Antibodies usually grip a protein through a few greasy contacts surrounded by polar ones. This site, on a bacterial transposase for the insertion sequence IS3510f, offered only a small apolar patch set among many acidic side chains. A binder therefore had to bury hydrophobic surface while giving the acids positive charges or hydrogen bonds. The structures discussed here were computer predictions, and each effect was judged by computation at the modelled interface, not by experiment.

Target sequence: MSPEHSIDIFLGLDVGKSEHHACALDRDGNKVFDKPLPQLESELAGVFHQLQELGTVLVIVDQPNTIGALPIAVARDCGCEVGYLPGLAMRKAADLYPGRAKTDKRDAFIIADTEASRV

Starting heavy and light chains: VH: EVQLVESGGGLVQPGGSLRLSCAASGFTSNTNAMHWVRQAPGKGLEWVAYIYLRTGYASYADSVKGRFTISADTSKNTAYLQMNSLRAEDTAVYYCARRGERRRRGGYYYYPHGLAYWGQGTLVTVSS VL: DIQMTQSPSSLSASVGDRVTITCRASQSNVYRLAWYQQKPGKAPKLLIYSDSNLQSGVPSRFSGSRSGTDFTLTISSLQPEDFATYYCQQASIGTYTFGQGTKVEIK

In silico complex, binder last:
């Protein structure tokens, strides 16, 4: 049975020029991955494939433009679904998660947690 | 229907090399991985490596890193395991295996955890 | 690395018995588990995928469950064809590990 809720892993990427911060959550909100990812095709594919061994992956970026183009392209080439969380929605979501440390790490977690909650 | 057929097993001296093949048919997706799993005589199962056929991304167990190389020829739906610097502890039946796949909307696939398809295995014996 | 401690290593049972096999993860970051049956000279057969989902064609007497780091395979009423060796297999980030196996033998 393949219900409409077949996404198992929500990977939020706070995209950056040389690296991204990546936070992956399962459907219960458990953190599965929480590390920086270099802006390198092979490193991105490696992490996406490792997560795909756990289930169906949705990769969520805050910017689909030039900075986010590589992780989007790699995610699609790996067979991951791609979603977007615009920056204004990101700021509003961030206001709901006070007291978290490390800005880039917090932002990746917020991206992933926001999409997981919408399910 | 997915079928996986291993070949290339045999007897080889320590320090030698051997290349295994896994011919696959019935795939509907090229974004799934192919796994190698081995089983020494009288022992349990041990994961060896996988390769994602579309991207060529491969991962290896620590016990075989630097000695084994997994590769694929997508035109033949075949994965290969090149085994170099073979040791007695590499003696095993080698299986290829892959996860089941389920179609999603928009041309995406869903791969539940669990190796649903297995080949028959091919025996590699490393002995003087 | 995550170790999967499978217990018992072997057991003897009679047809009709309820059989329980446990895998315990050494760490809490095991996110998925599968169960396999293997008979001598044959490839493993997938029974349970993603913790508790019954694979197509597997009898309903097989079930899987999870509690924290403990994973359980249950056979509600053992049948003659169920005498085999059973393995769990975990998935986590960057690692794949099988349990050592449980041999189920005729009493």
């Amino acid at each position: 049975m393949s219900p409409e809720h077949s996404i198992d892993i929500f990977l939020g990427l706070d995209v950056g020029k040389s690296e991204h911060h990546a936070c992956a959550l399962d459907r219960d909100g458990n953190k599965v991955f929480d590390k920086p990812l270099p802006q390198l095709e092979s490193e991105l594919a490696g992490v996406f494939h490792q997560l795909q061994e756990l289930g169906t992956v949705l990769v969520i970026v805050d910017q689909p433009n030039t900075i986010g183009a590589l992780p989007i392209a790699v995610a699609r080439d790996c067979g991951c679904e791609v979603g977007y969380l615009p920056g204004l929605a990101m700021r509003k979501a961030a206001d709901l998660y006070p007291g978290r440390a490390k800005t880039d790490k917090r932002d990746a977690f917020i991206i992933a947690d926001t999409e997981a909650s919408r399910v | 229907e997915v079928q996986l057929v291993e070949s290339g097993g045999g007897l080889v001296q320590p320090g030698g090399s051997l290349r295994l093949s896994c011919a696959a048919s019935g795939f509907t997706s090229n974004t799934n991985a192919m796994h190698w799993v081995r089983q020494a005589p009288g022992k349990g199962l041990e994961w060896v490596a996988y390769i994602y056929l579309r991207t060529g991304y491969a991962s290896y167990a620590d016990s075989v890193k630097g000695r084994f190389t997994i590769s694929a020829d997508t035109s033949k739906n075949t994965a290969y395991l090149q085994m170099n610097s073979l040791r007695a502890e590499d003696t095993a039946v080698y299986y290829c295996a892959r996860r089941g796949e389920r179609r999603r909307r928009g041309g995406y696939y869903y791969y539940p955890h669990g190796l649903a398809y297995w080949g028959q295995g091919t025996l590699v014996t490393v002995s003087s | 690395d995550i170790q999967m401690t499978q217990s018992p290593s072997s057991l003897s049972a009679s047809v009709g018995d309820r059989v329980t096999i446990t895998c315990r993860a050494s760490q809490s970051n095991v996110y998925r588990l599968a169960w396999y049956q293997q008979k001598p000279g044959k490839a493993p057969k997938l029974l349970i995928y993603s913790d508790s989902n019954l694979q197509s064609g597997v009898p309903s007497r097989f079930s899987g469950s999870r509690s924290g780091t403990d994973f359980t395979l249950t056979i509600s009423s053992l049948q003659p064809e169920d005498f085999a060796t059973y393995y769990c297999q975990q998935a986590s980030i960057g690692t794949y590990t099988f349990g050592q196996g449980t041999k189920v033998e005729i009493k």

Numbering ran sequentially along each chain. On the target, Val32, Phe33, Leu51 and Leu54 supplied the greasy surface, and Asp8, Glu53, Asp77 and Glu81 the negative charge. In the starting baseline, light-chain Tyr31 and Ile93 covered the apolar patch. Arginines paired with the acids: heavy Arg99 with Glu53, Arg54 with Asp77 and Arg104 with Glu81, and light Arg32 with Asp8.

### Heavy R105Y

In CDR-H3 of the heavy chain, R105Y exchanged a charged side chain for an aromatic one. The mutant was predicted to be strongly harmful, so the baseline stayed. Arg105 had made no lasting contact with the target, and the model could not place Tyr105 reliably. The contacts did not explain so large an effect.

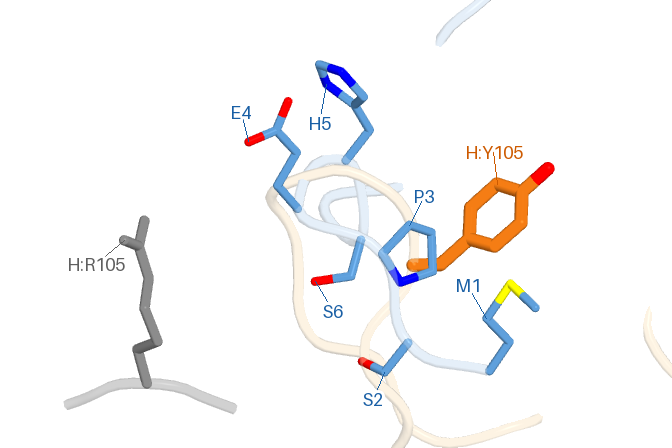
Heavy R105Y, with the old side chain in gray, the new one in orange and target residues including Pro3, Glu4 and His5 in blue, was laid onto the earlier design's pose. Throughout, dashed lines are the polar contacts of just the one model drawn; the discussion ignores those that don't recur across predictions.

### Heavy Y108I

Further along CDR-H3, Y108I replaced an aromatic residue with a smaller aliphatic one. This substitution was predicted to be harmless, with no real gain, and was not carried forward. Tyr108 had lain against the target's Cys80 and Glu81; Ile108 kept only the Glu81 contact. Apolar bulk was probably enough here without the ring.

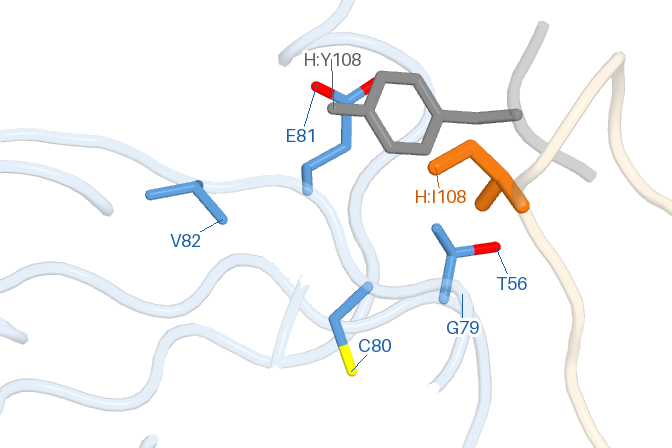
Heavy Y108I was shown near target residues Cys80 and Glu81.

### Heavy T55L/Y57F with light I93M/Y96N

Four substitutions came together: T55L/Y57F in CDR-H2 of the heavy chain and I93M/Y96N in CDR-L3 of the light chain. The combination was predicted to be strongly harmful, and the baseline was kept. Thr55 had hydrogen-bonded to the target's His49, Tyr57 had covered Gly46 and His49, Ile93 had filled the apolar patch, and Tyr96 had hydrogen-bonded to Glu53. None of the replacements found a trustworthy position, and the loss could not be assigned to any one of them.

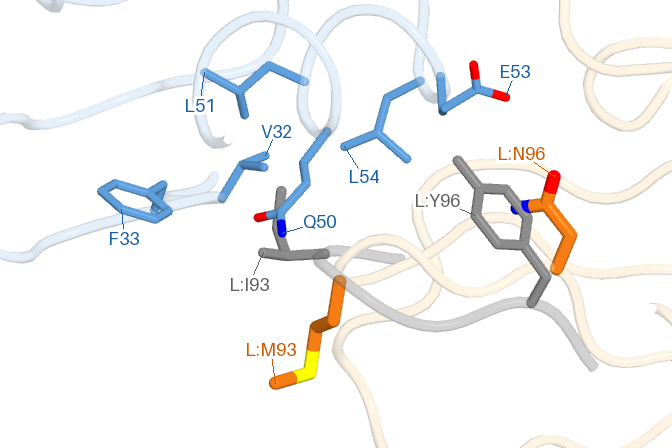
Light I93M/Y96N was laid onto the earlier design's pose, near target residues Val32, Leu51, Glu53 and Leu54.

### Heavy R54S

R54S put a small polar residue in place of a long, charged one in CDR-H2 of the heavy chain. It was predicted to be harmless, neither better nor worse than the baseline, which remained in use. Arg54 had formed a salt bridge with the target's Asp77 and a hydrogen bond to its backbone. Ser54 lost the first but kept the second, which may be why the missing charge cost so little.

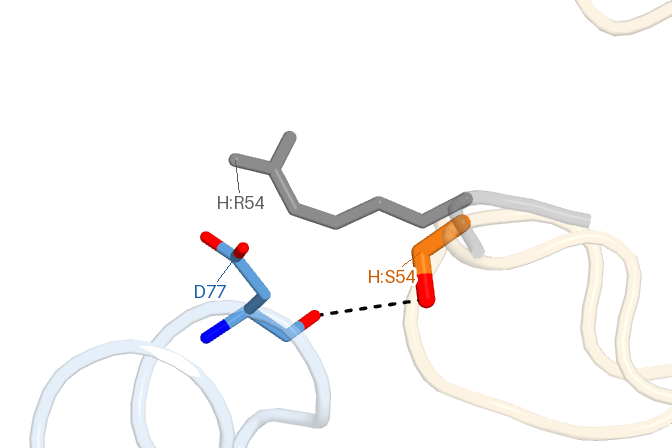
Heavy R54S was shown beside the target's Asp77.

### Heavy R54Y

The same heavy-chain position was then given an aromatic ring, R54Y. This time the mutant was predicted to be strongly harmful, and the baseline did not change. Tyr54 had no dependable placement against Asp77. Because serine also lacked the charge and was tolerated, losing the salt bridge was not a sufficient explanation; the bulky ring itself may have suited the spot poorly.

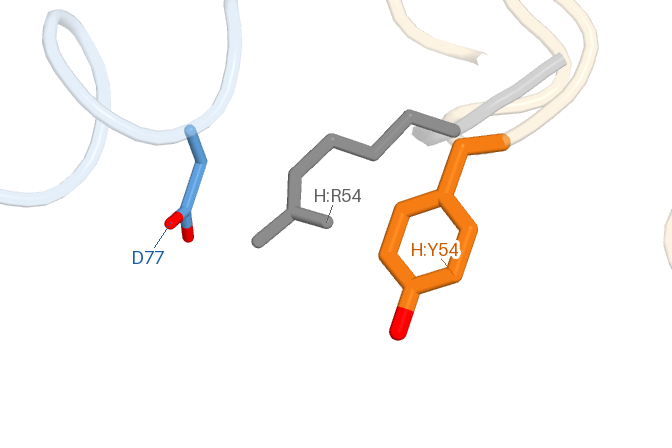
Heavy R54Y was shown beside the target's Asp77.

### Heavy R103I/R105Y with light Y31F/I93L

Here R103I/R105Y in CDR-H3 of the heavy chain joined Y31F in CDR-L1 and I93L in CDR-L3 of the light chain. Together they were predicted to be helpful, and this mutant became the new baseline. The binder shifted on the target. Tyr105, formerly an arginine without a steady partner, now covered the target's His5, while Ile103 only grazed it. Phe31 still covered Val32 and Leu54 and added Ile9 and Asp26; Leu93 kept Val32, Gln50 and Leu54. Greater apolar and aromatic coverage may have helped, but no single substitution could claim the gain.

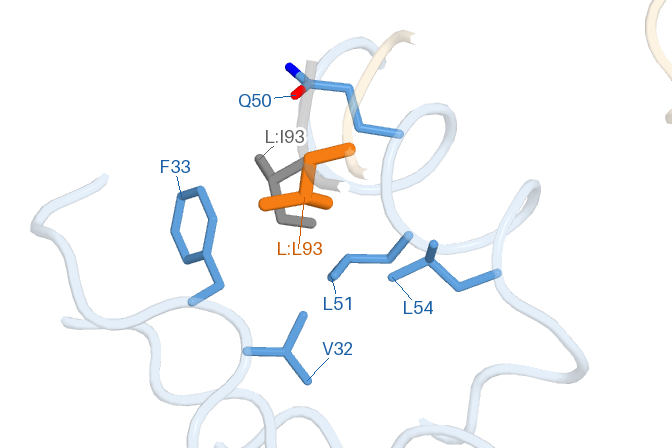
Light I93L was shown near target residues Val32, Phe33, Gln50, Leu51 and Leu54.

### Heavy G107S with light F31D/S92A/L93Q

This mutant combined G107S in CDR-H3 of the heavy chain with F31D in CDR-L1 and S92A/L93Q in CDR-L3 of the light chain. It was predicted to be strongly harmful and was dropped. Phe31 and Leu93 had both covered the target's Val32 and Leu54, whereas Gly107 and Ser92 had made only marginal contacts. No new side chain was placed with confidence. Putting an acid and an amide against a greasy patch was a plausible cause, though the four changes were never separated.

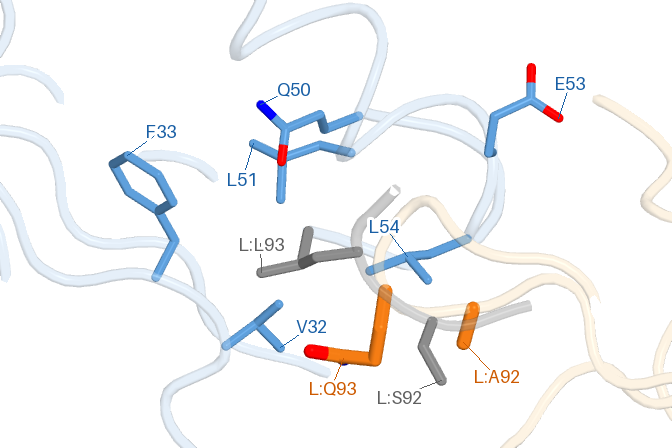
Light S92A/L93Q was laid onto the earlier design's pose, near target residues Val32, Gln50 and Leu54.

### Heavy Y105R

Y105R restored the original arginine in CDR-H3 of the heavy chain, leaving the rest of the baseline intact. The reversal was predicted to be harmful, so Tyr105 stayed. The tyrosine had rested on the target's His5; Arg105 came only marginally near Pro3. The aromatic surface probably suited this histidine better.

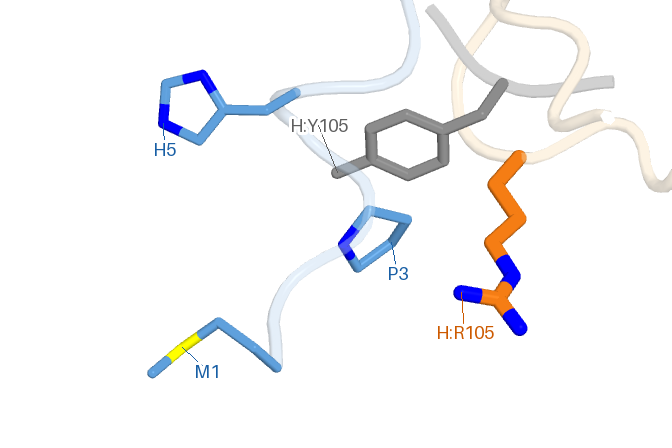
Heavy Y105R was shown near target residues Met1, Pro3 and His5.

### Heavy Y108L

Y108L again tried an aliphatic side chain at this heavy-chain CDR-H3 position. It was predicted to be harmless, and the baseline was retained. Tyr108 had touched the target's Ile7 and Glu81, and Leu108 held on to Glu81 alone. As with isoleucine, an apolar side chain seemed an adequate substitute for the ring.

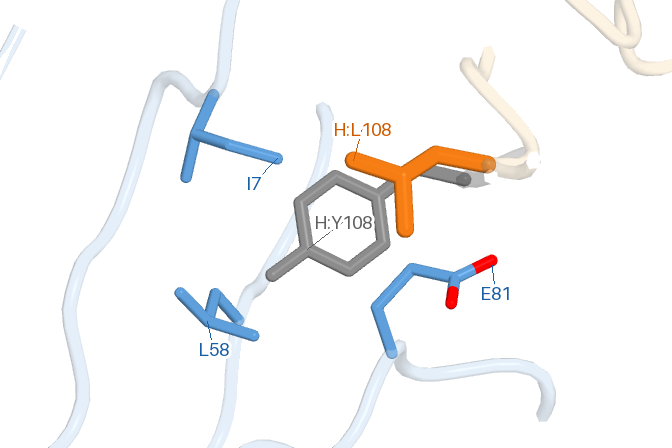
Heavy Y108L was shown near target residues Ile7, Leu58 and Glu81.

### Heavy L53P/H113R with light F31H/L93S

L53P in CDR-H2 and H113R in CDR-H3 of the heavy chain were combined with F31H in CDR-L1 and L93S in CDR-L3 of the light chain. The set was predicted to be strongly harmful and went no further. Leu53 had lacked a steady contact, His113 had hydrogen-bonded to the backbone of the target's Glu53, and Phe31 and Leu93 had covered the apolar patch. The replacements could not be positioned reliably. More polar side chains at light 31 and 93 may have weakened the greasy contact, but the blame remained shared.

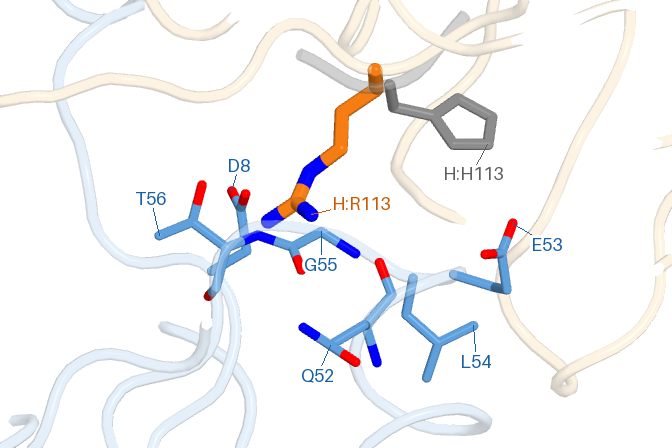
Heavy H113R was laid onto the earlier design's pose, near target residues Gln52, Glu53 and Leu54.

### Light V30S

V30S exchanged an apolar residue for a small polar one in CDR-L1 of the light chain. Alone, it was predicted to be helpful, and it was carried into the new baseline. Val30 had found no steady partner; Ser30 hydrogen-bonded to the target's Asp26, and its backbone did the same to Arg27. A polar side chain beside an acid was the likely reason, even though some heavy-chain contacts from Thr31 and Tyr110 disappeared.

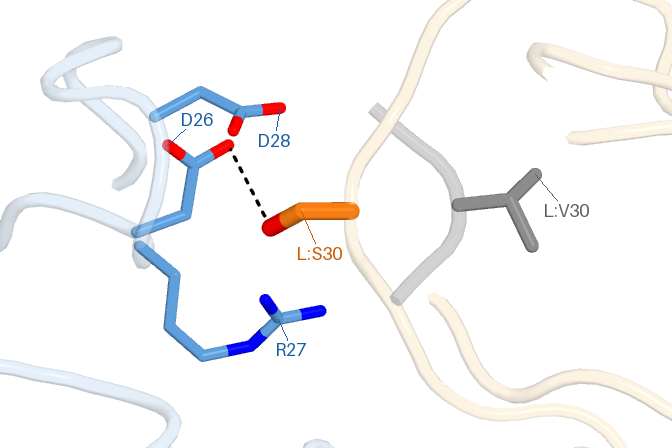
Light V30S was shown near target residues Asp26, Arg27 and Asp28, with the old binder laid onto the new pose.

### Heavy Y105R with light S30I/N53I/L93M

Y105R in CDR-H3 of the heavy chain was joined by three light-chain substitutions: S30I in CDR-L1, N53I in CDR-L2 and L93M in CDR-L3. The mutant was predicted to be harmful, and the baseline held. Arg105 gained a salt bridge with the target's Glu4, and Met93 touched more of the apolar patch than Leu93 had. Against that, Ile30 lost the hydrogen bonds to Asp26 and Arg27, and Ile53 lost the one to Ser2. Those polar losses may have outweighed the gains.

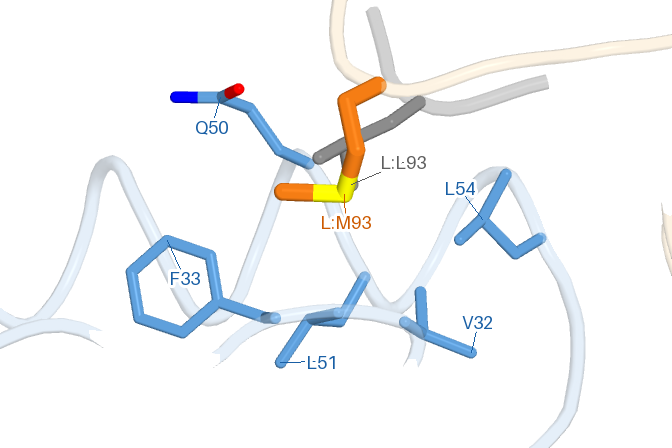
Light L93M was shown near target residues Val32, Phe33, Gln50, Leu51 and Leu54.

### Heavy T55I/Y109A/Y110N with light Y96P

In the heavy chain, T55I changed CDR-H2 and Y109A/Y110N changed CDR-H3; Y96P changed CDR-L3 of the light chain. Together they were predicted to be strongly harmful, and none was adopted. Thr55 had hydrogen-bonded to the target's His49 and Tyr96 to Glu53, while Tyr110 had covered Glu4, His5, Ser6 and Thr56. Tyr109 had bonded to Glu81 through its backbone. The new residues had no reliable placement. Lost polar and aromatic contacts were a reasonable explanation, but not one that singled out a position.

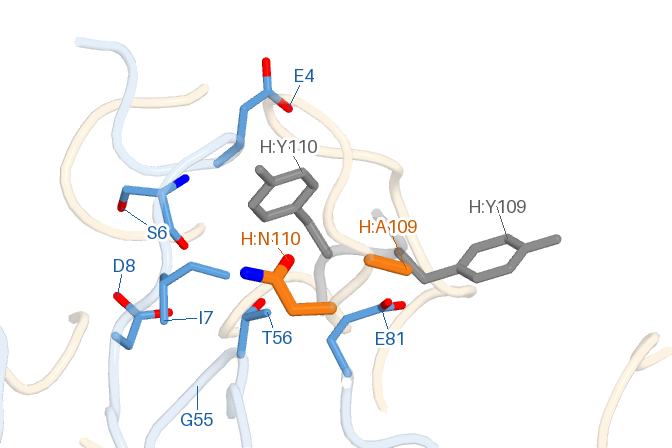
Heavy Y109A/Y110N was laid onto the earlier design's pose, near target residues Glu4, Ser6, Thr56 and Glu81.

### Heavy T31I with light S30T/R32K/L93M

T31I in CDR-H1 of the heavy chain accompanied S30T/R32K in CDR-L1 and L93M in CDR-L3 of the light chain. The combination was predicted to be harmful, so the baseline survived. Thr30 kept its hydrogen bond to the target's Asp26 but lost the backbone bond to Arg27. Lys32 kept the salt bridge with Asp8 but not the contacts with Pro3 and Ser6. Met93 again spread over the apolar patch, and Ile31 did little. Lysine's positive charge alone may not have replaced all that Arg32 did.

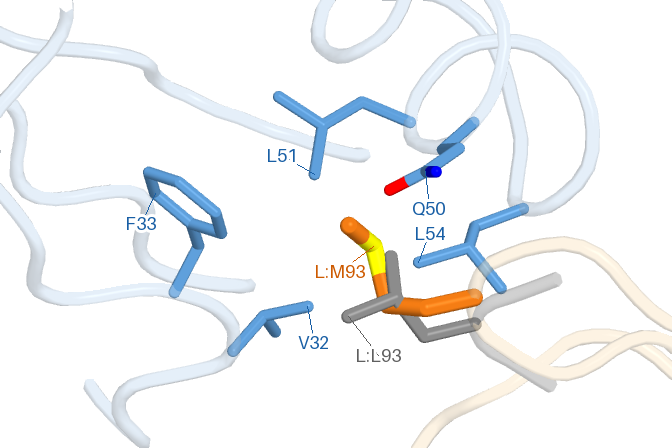
Light L93M was shown near target residues Val32, Phe33, Gln50, Leu51 and Leu54.

### The finished design

The V30S mutant was the best overall, and was predicted to be strongly helpful relative to the start. It carried heavy R103I/R105Y and light V30S/Y31F/I93L.

Final heavy and light chains: VH: EVQLVESGGGLVQPGGSLRLSCAASGFTSNTNAMHWVRQAPGKGLEWVAYIYLRTGYASYADSVKGRFTISADTSKNTAYLQMNSLRAEDTAVYYCARRGERIRYGGYYYYPHGLAYWGQGTLVTVSS VL: DIQMTQSPSSLSASVGDRVTITCRASQSNSFRLAWYQQKPGKAPKLLIYSDSNLQSGVPSRFSGSRSGTDFTLTISSLQPEDFATYYCQQASLGTYTFGQGTKVEIK

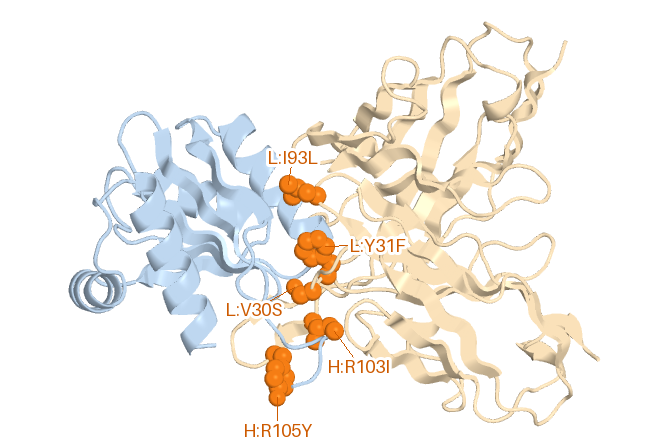
The whole final complex was shown with the target in pale blue, the binder in pale orange and the side chains that differed from the start as orange spheres.

### What this target wants

The predictions favored an apolar light-chain core facing Val32, Gln50 and Leu54, with phenylalanine at 31 and leucine at 93. Polar or charged replacements there appeared only in failed combinations, so their separate costs stayed unknown. Methionine at 93 gained contacts but never came with a predicted improvement.

Around that core, the predictions favored polar partners for the acids. Light Ser30 suited Asp26, the clearest single gain, and light Arg32 served Asp8. Heavy Arg99 and His35 and light Tyr96 all engaged Glu53 in the final model, although the first two were never varied. Heavy 54 accepted arginine or, in the starting design, serine, but not tyrosine.

Along CDR-H3, tyrosine at 105 was favored against His5 only after the accompanying changes; on the starting design it was strongly harmful. Position 108 tolerated tyrosine, isoleucine or leucine. The advice the predictions favored was to keep the greasy center greasy, answer the acids with hydrogen bonds or positive charge, avoid a bulky ring beside Asp77, and retest each substitution whenever its surroundings change.